# Nanobody design review: a Corynebacterium helix-turn-helix transcriptional regulator

The target is a helix-turn-helix transcriptional regulator from Corynebacterium, possibly one domain of it.

Target sequence: MNTLYSPGAIPVFELRHRVRLAREHASLSQGELAEASGLSRPGIAKIEQGSTKPRRTTLLLIALATGVDSYWLETGESPKTNAFRAPHPPDEHTS

Starting nanobody, numbered sequentially along the chain: EVQLVESGGGLVQPGGSLRLSCTTSTSLSGQPATGWYRQAPGKQRELVASILANGEKIYADSMKGRFTISRDNARNTVFLEMNNLTTEDTAVYYCNAMIRLSNGRVRNYWGQGTQVTVSS

Backbone model:
């Protein structure tokens, strides 16, 4: 690492970007995704522009329509292999 | 080609109940989603309830506690029990299936719709 190179910015992936990526992963137009998820095409466009925050059920239907993981779509995080049960807060600070 | 046939719609008074049925021409067990949407005049079509491939049931927020989705796999039939209906529930109700095709794409299939009218 030296000062001759200024690192470029790393944009944060937002929900709107993940929705578009999911759609393109499935090789769907916005119209095809709208039809598959039960939304209008303008609704999909607004979600991808970031002007509308979709409800959780909308994201779930988009995930099913595109075949992407719904946890990743909602959060941007990779899903973990389910080893046990979902973690819960009390165990975290008592151990 | 998958065919979906709705029945059970009609006119009902506020506070009343209806049970919608949708029979599919083939088993939809294991497909991504099967359920119900509705469209009121002048509004966009919206999810009402759906059963997902893993058996999970999802409901739009406004339907929670009043509507129940269920499935009879032996008869290729999905049901929507609607209770405590109000005039705001007046709409055409569509049976819907998300089906994964052999190429991996998902296609949505729709019934012709059944009218539900809540009026005194």
């Amino acid at each position: 690492m030296n000062t001759l190179y200024s690192p470029g910015a790393i944009p944060v992936f937002e929900l709107r970007h993940r929705v578009r990526l999911a759609r393109e992963h499935a090789s769907l137009s916005q119209g095809e995704l709208a039809e598959a998820s039960g939304l209008s095409r303008p609704g999909i466009a607004k979600i991808e522009q970031g002007s509308t925050k979709p409800r959780r059920t909308t994201l779930l239907l988009i995930a099913l329509a595109t075949g992407v993981d719904s946890y990743w779509l909602e959060t941007g995080e990779s899903p973990k292999t389910n080893a046990f049960r979902a973690p819960h807060p009390p165990d975290e600070h008592t151990s | 080609e998958v065919q979906l046939v709705e029945s059970g719609g009609g006119l009902v008074q506020p506070g009343g109940s209806l049970r919608l049925s949708c029979t599919t021409s083939t088993s939809l067990s294991g497909q991504p989603a099967t359920g119900w949407y509705r469209q009121a005049p002048g509004k966009q079509r919206e999810l009402v309830a759906s059963i997902l491939a893993n058996g999970e049931k999802i409901y739009a927020d406004s339907m929670k506690g009043r509507f129940t989705i269920s499935r009879d796999n032996a008869r290729n039939t999905v049901f929507l029990e609607m209770n405590n209906l109000t005039t705001e529930d007046t709409a055409v109700y569509y049976c819907n299936a998300m089906i994964r095709l052999s190429n991996g794409r998902v296609r949505n299939y729709w019934g012709q719709g059944t009218q539900v009218t809540v009026s005194s």

Every structure and verdict here comes from computation, with no measured affinity behind it.

## Round 1: p.Arg100Lys and p.Arg105Glu

The binder changes p.Arg100Lys and p.Arg105Glu are predicted to bind far worse than the starting design, which remains the reference. Both CDR3 arginines hydrogen-bond to target backbone, Arg100 at Leu64 and Arg105 at Ser27, a loop residue it also rests against. The variant has no reliable pose. Lysine offers fewer hydrogen-bond donors and glutamate reverses the charge, so either could be responsible.

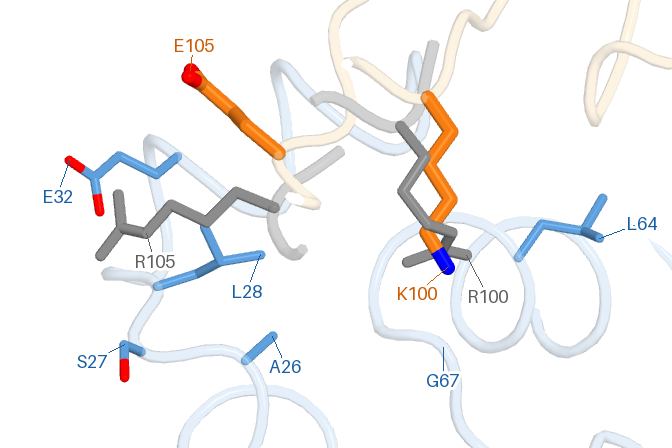
Binder changes p.Arg100Lys and p.Arg105Glu near target Ser27 and Leu64, with old side chains gray, new ones orange and target residues blue. These views use one predicted model apiece and draw its polar contacts as dashes; the text goes by what most predictions agree on, which may be fewer bonds.

## Round 2: p.Ile58Phe and p.Arg105Asn

The calculation disfavors p.Ile58Phe with p.Arg105Asn. In the reference, CDR2 Ile58 lies against Leu60 and Leu61 on a target helix. Phenylalanine is still hydrophobic but may fit these leucines poorly, while asparagine may fall short of target Ser27. Without a dependable model of the complex, both explanations are tentative.

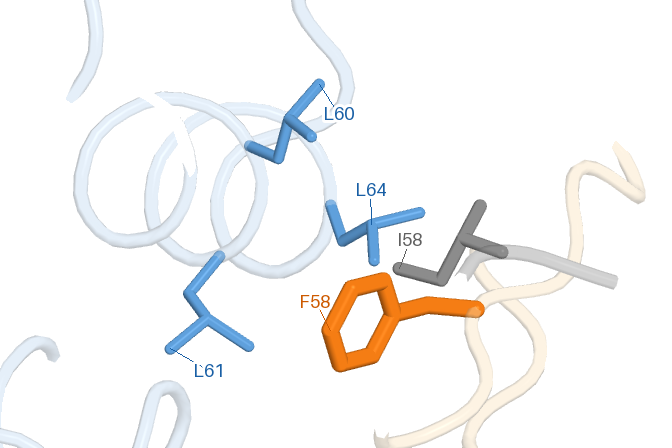
The p.Ile58Phe change beside target Leu60, Leu61 and Leu64.

## Round 3: p.Arg105Val and p.Asn108His

Together, p.Arg105Val and p.Asn108His are predicted to weaken binding. CDR3 Asn108 hydrogen-bonds to the backbone of target Glu35 and Ala36 and sits against Ala36. A rigid imidazole may not suit that close approach, and valine has no side-chain donor for target Ser27. The variant's placement is uncertain, and the reference stands.

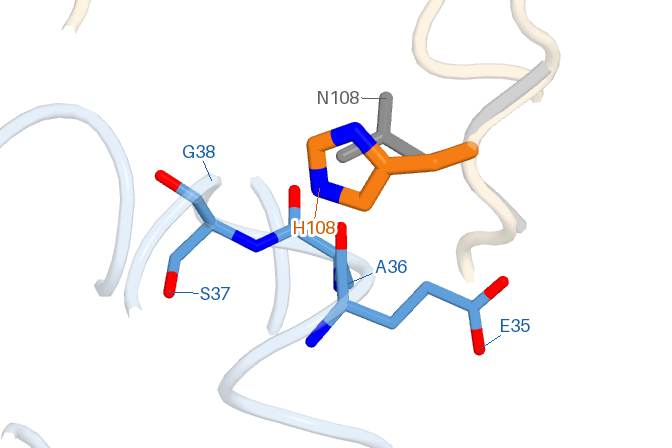
The p.Asn108His change laid onto the reference pose, near target Glu35 and Ala36.

## Round 4: p.Pro32Ser and p.Arg100Tyr

The pair p.Pro32Ser and p.Arg100Tyr is strongly disfavored by the calculation. Both positions meet target Leu64, CDR1 Pro32 through packing and Arg100 through its backbone hydrogen bond. Serine offers less nonpolar surface and tyrosine has a different hydrogen-bonding geometry, so both contacts may suffer, though no trustworthy pose confirms it.

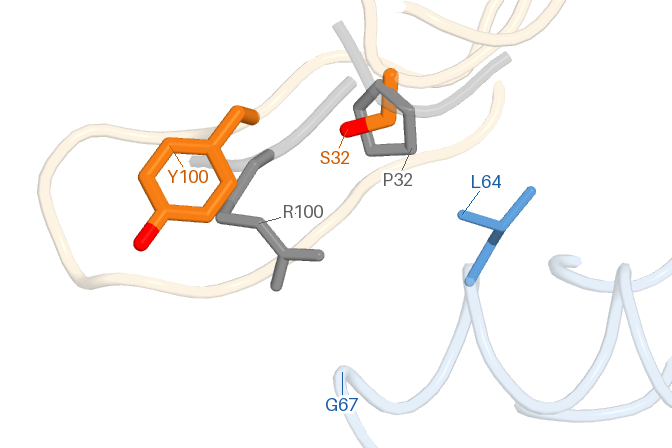
The p.Pro32Ser and p.Arg100Tyr changes laid onto the reference pose, near target Leu64 and Gly67.

## Round 5: p.Tyr59Asn and p.Arg105Met

With p.Tyr59Asn and p.Arg105Met, the nanobody is predicted to bind worse and cannot be placed with confidence. CDR2 Tyr59 only grazes target Thr57, so any cost there may involve the nanobody's own structure. Methionine keeps much of arginine's length but cannot donate its hydrogen bond to target Ser27.

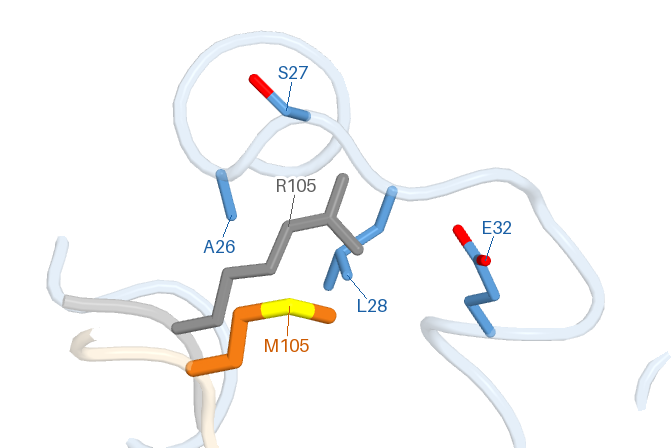
The p.Arg105Met change near target Ala26, Ser27 and Leu28.

## Round 6: p.Arg105His and p.Asn108Ile

Combining p.Arg105His and p.Asn108Ile leaves predicted binding about level, so the reference is kept. His105 hydrogen-bonds to the backbone of target Ala26 in place of Ser27. Ile108 gives up asparagine's hydrogen bonds and instead packs against target Glu35 and Ala36. Neither original side chain is indispensable, apparently because the replacements make contacts of their own, although a gain could be masking a loss.

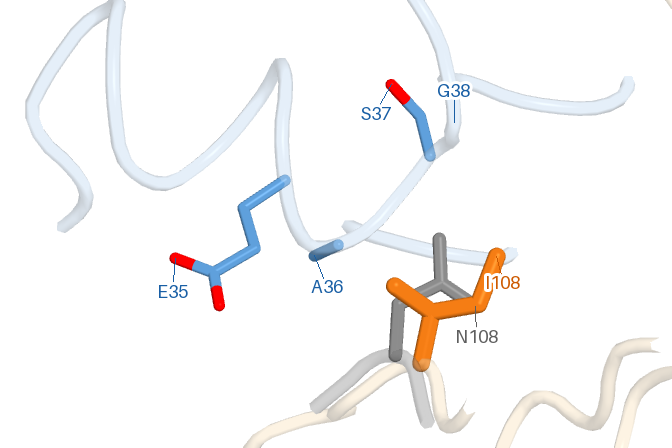
The p.Asn108Ile change beside target Glu35 and Ala36.

## Round 7: p.Leu52Tyr and p.Arg105Lys

A large drop in predicted binding follows p.Leu52Tyr with p.Arg105Lys, and no convincing pose emerges. CDR2 Leu52 contacts target Leu64 in the reference, where a larger, hydroxyl-bearing ring could crowd the interface. Lysine preserves the charge at binder position 105, but that is not enough to protect this pair.

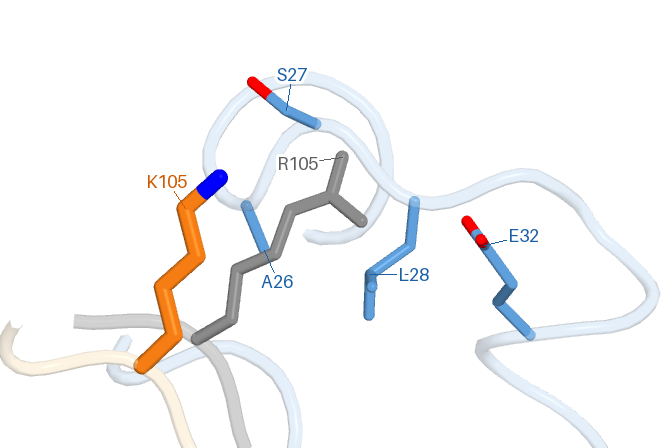
The p.Arg105Lys change laid onto the reference pose, near target Ser27 and Glu32.

## Round 8: p.Ala33Phe and p.Met98Glu

The calculation heavily disfavors p.Ala33Phe with p.Met98Glu. CDR3 Met98 nestles against target Ser37, Leu61 and Leu64, a largely nonpolar spot where burying a carboxylate should be costly. CDR1 Ala33 just brushes target Leu64 and may lack room for a phenyl ring. The variant's contacts are unresolved, and either change could account for the loss.

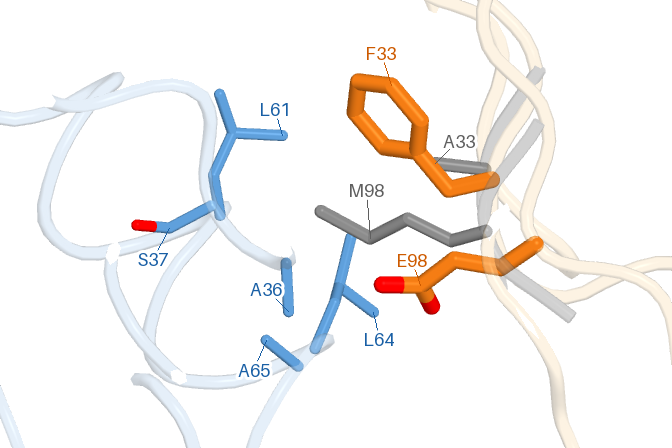
The p.Ala33Phe and p.Met98Glu changes laid onto the reference pose, near target Ser37, Leu61 and Leu64.

## Round 9: p.Met98Asn and p.Asn108Ser

The variant carrying p.Met98Asn and p.Asn108Ser is predicted to bind much worse, with no dependable pose. Asparagine is shorter and more polar than methionine and probably covers the target leucines poorly. Serine shortens the side chain that bonds to the backbone of target Glu35 and Ala36. This pairing cannot separate the two effects.

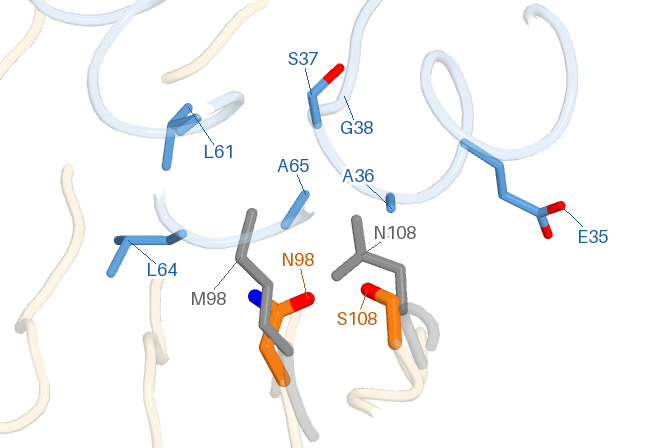
The p.Met98Asn and p.Asn108Ser changes laid onto the reference pose, near target Ala36, Leu61 and Leu64.

## Round 10: p.Arg100Tyr and p.Arg105Tyr

Introducing p.Arg100Tyr and p.Arg105Tyr is predicted to weaken binding. Flexible arginines reach the backbone of target Leu64 and Ser27, whereas stiff rings may struggle to aim their hydroxyls at the same atoms. The new arrangement is uncertain, and the starting design is still the reference.

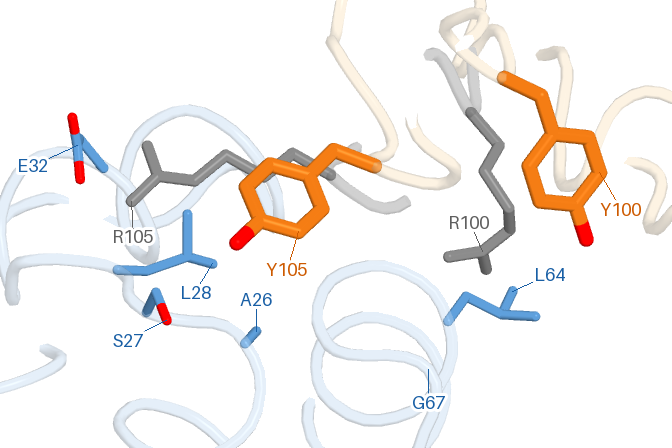
The p.Arg100Tyr and p.Arg105Tyr changes laid onto the reference pose, near target Ser27 and Leu64.

## Round 11: p.Leu52Val and p.Asn108Arg

Predicted binding falls sharply with p.Leu52Val and p.Asn108Arg. Valine may be too short to reach target Leu64 as Leu52 does, and arginine may be too long for Asn108's place against target Ala36. Target Glu35 is nearby, but no reliable pose supports a salt bridge to it.

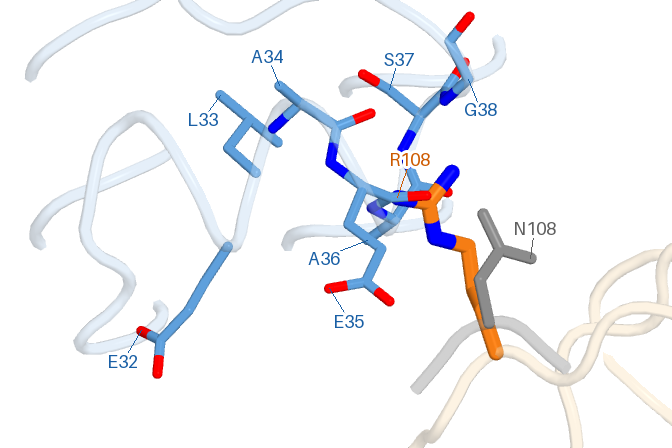
The p.Asn108Arg change laid onto the reference pose, near target Glu32, Glu35 and Ala36.

## Round 12: p.Ile58Ser and p.Arg100Asn

The changes p.Ile58Ser and p.Arg100Asn are disfavored by the calculation, which leaves the pose unsettled. Serine removes most of the hydrocarbon that Ile58 sets against target Leu60 and Leu61. Asparagine can donate a hydrogen bond, but perhaps not over the distance Arg100 spans to target Leu64.

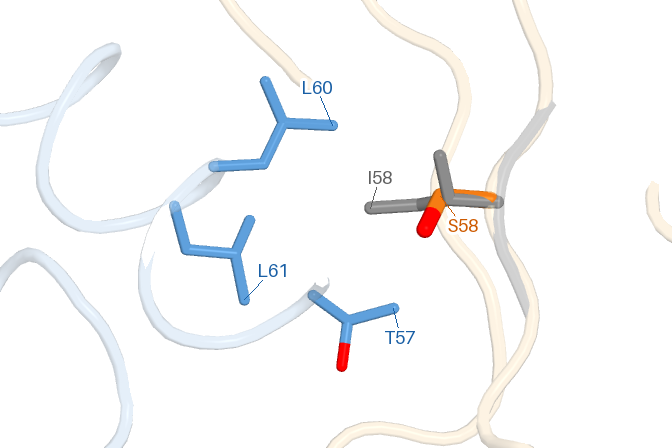
The p.Ile58Ser change laid onto the reference pose, near target Thr57, Leu60 and Leu61.

## Round 13: p.Pro32Trp and p.Ile58Asp

A nanobody with p.Pro32Trp and p.Ile58Asp is predicted to bind worse, and its contacts cannot be assigned. Tryptophan adds considerable bulk where Pro32 meets target Leu64, and aspartate puts a charge against target Leu60 and Leu61. Aromatic, polar and acidic replacements for Ile58 have all been disfavored, suggesting an aliphatic preference, though each came with another change.

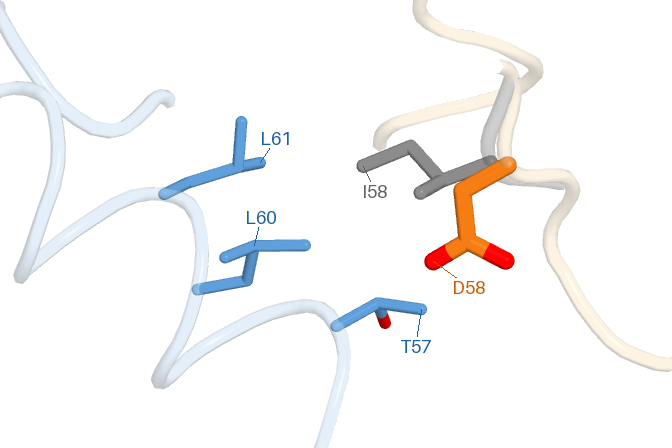
The p.Ile58Asp change laid onto the reference pose, near target Leu60 and Leu61.

## Round 14: p.Tyr59Asp and p.Arg105Tyr

Pairing p.Tyr59Asp with p.Arg105Tyr is predicted to weaken binding, so the reference holds. Tyrosine may not reproduce Arg105's bond to the target Ser27 backbone. Tyr59's faint contact with target Thr57 explains little, and there is no credible pose to show what aspartate does instead.

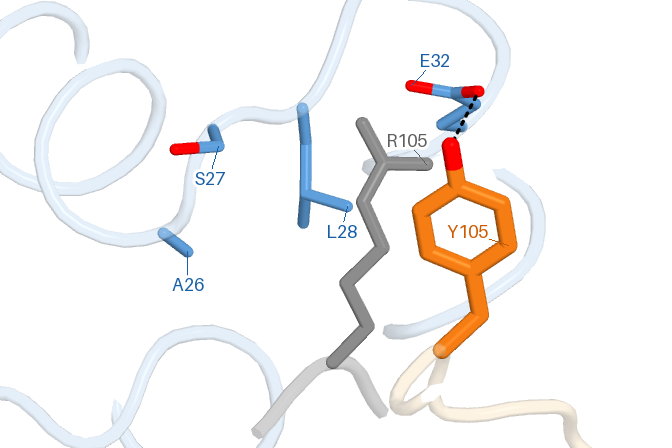
The p.Arg105Tyr change near target Ala26, Ser27 and Leu28.

## Round 15: p.Pro32Leu and p.Ile99Lys

The calculation favors p.Pro32Leu with p.Ile99Lys, and this variant becomes the reference. Leu32 touches target Leu64 more lightly than proline does, and CDR3 position 99 has no persistent target contact as either residue. Elsewhere, binder Val106 gains packing against target Ala36. The changed residues' contacts do not explain the gain, which may reflect a shift in loop shape.

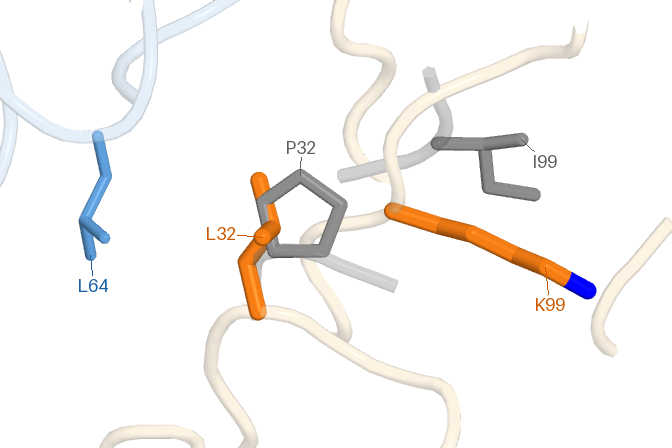
The p.Pro32Leu and p.Ile99Lys changes, shown with target Leu64.

## Round 16: p.Leu32Trp and p.Arg100Lys

Against the new reference, p.Leu32Trp with p.Arg100Lys is predicted to bind far worse, and neither is kept. Tryptophan may crowd target Leu64, which Leu32 only skims, and lysine may not sustain Arg100's backbone bond to that residue. The pose is unreliable. Both replacements also appear in earlier disfavored pairs, so the cause remains ambiguous.

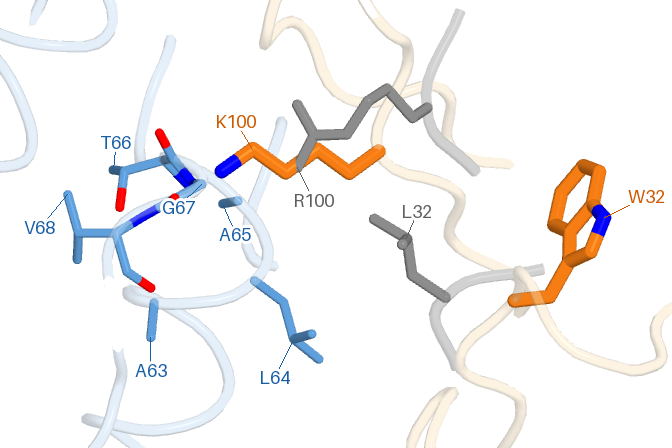
The p.Leu32Trp and p.Arg100Lys changes laid onto the reference pose, near target Leu64, Ala65 and Gly67.

## Round 17: p.Gly30Asn and p.Asn108Ser

Adding p.Gly30Asn and p.Asn108Ser is predicted to strengthen binding greatly, and both enter the reference. CDR1 position 30 has no lasting target contact before or after. Where Asn108 bonds to the backbone of target Glu35 and Ala36, Ser108 keeps the Ala36 bond and also packs against that residue. Binder Met98 gains contact with target Ala65, while Val106 loses its contact with target Ala36.

The smaller serine may let CDR3 settle closer, though Asn30 could contribute through loop conformation. Serine's presence here also suggests that p.Met98Asn drives the loss in round 9, although the backgrounds differ.

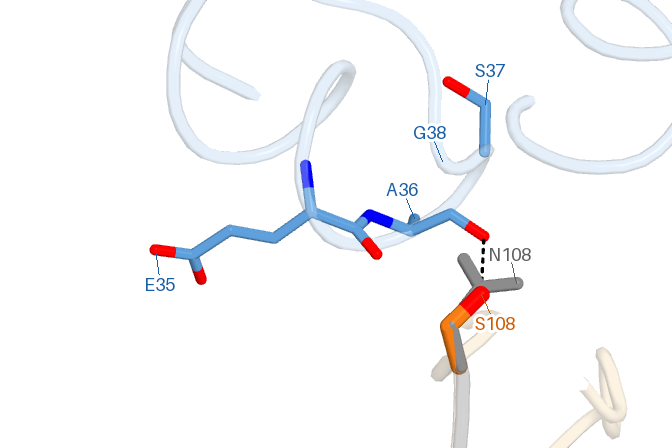
The p.Asn108Ser change near target Glu35 and Ala36, with the previous binder laid onto the new pose.

## Round 18: p.Glu56Ile and p.Ser108Tyr

The combination of p.Glu56Ile and p.Ser108Tyr is strongly disfavored by the calculation and is dropped. CDR2 Glu56 makes no stable target contact, whereas Ser108 fits closely against target Ala36. The variant cannot be positioned reliably, but crowding by tyrosine would agree with the histidine and arginine results at this position.

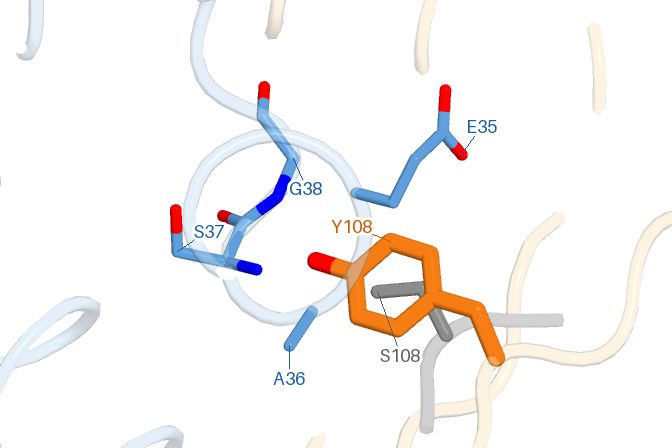
The p.Ser108Tyr change beside target Glu35, Ala36 and Ser37.

## Round 19: p.Asn30Lys and p.Ala53Thr

Predicted binding is essentially unchanged by p.Asn30Lys and p.Ala53Thr, and the reference stays. Neither CDR1 position 30 nor CDR2 position 53 holds a consistent target contact with its old or new side chain, which fits the neutral result.

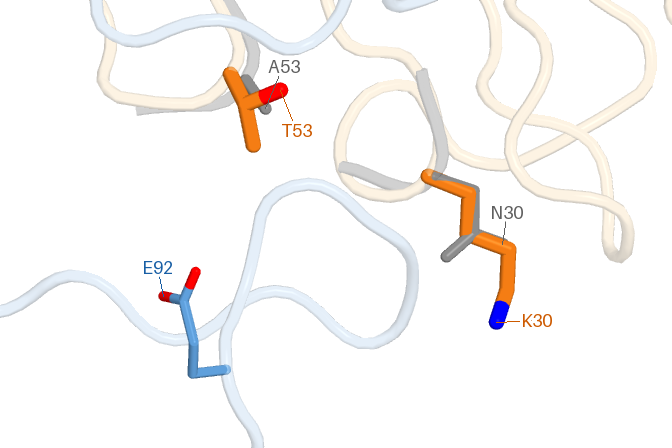
The p.Asn30Lys and p.Ala53Thr changes, shown with target Glu92.

## The resulting design

The best design is the round 17 variant, carrying p.Gly30Asn, p.Pro32Leu, p.Ile99Lys and p.Asn108Ser. It is predicted to bind far better than the start, with moderate confidence in the modelled interface.

Final sequence: EVQLVESGGGLVQPGGSLRLSCTTSTSLSNQLATGWYRQAPGKQRELVASILANGEKIYADSMKGRFTISRDNARNTVFLEMNNLTTEDTAVYYCNAMKRLSNGRVRSYWGQGTQVTVSS

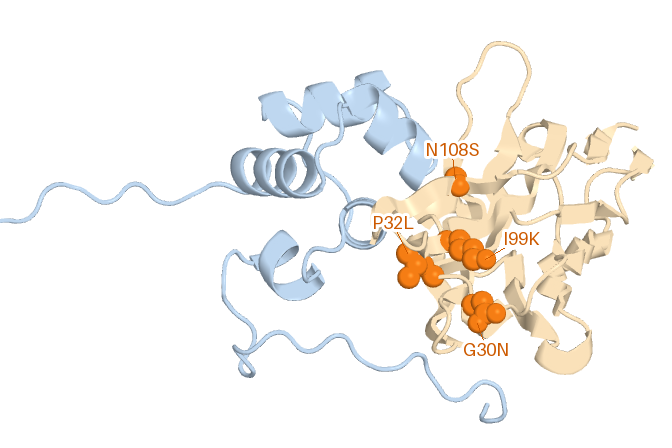
The final complex, with the target pale blue, the binder pale orange and side chains that differ from the start as orange spheres.

## What this target wants from a binder

The predictions favor nonpolar side chains against the target's helical Leu60, Leu61, Leu64 and Ala65. In the final model, binder Ile58 meets Leu60, Leu47 meets Leu61, Met98 covers Leu64 and Ala65, and Val106 also contacts Ala65.

Around this patch, the models favor hydrogen bonds to target backbone: binder Ser108 to Ala36, Tyr37 to Ser37 and Arg105 to Ser27. Position 108 appears to suit a compact residue, with serine in the best design and isoleucine tolerated. Histidine is the only replacement for Arg105 seen without a predicted loss.

The framework contributes too. Binder Tyr37 and Trp110 lie against target Gly38, Gln44 hydrogen-bonds to target Ser40, and Asp61 forms a salt bridge with target Arg55. These positions are never varied, so their preferences are untested.

The calculations argue against polar or acidic residues at binder positions 58 and 98, phenylalanine at 58, tryptophan at 32, and aromatic residues or arginine at 108. They also support keeping binder Leu52, Tyr59 and Arg100: every variant replacing one is disfavored, although none is among the final model's main contacts. Because all changes come in pairs, each single-position preference remains an inference.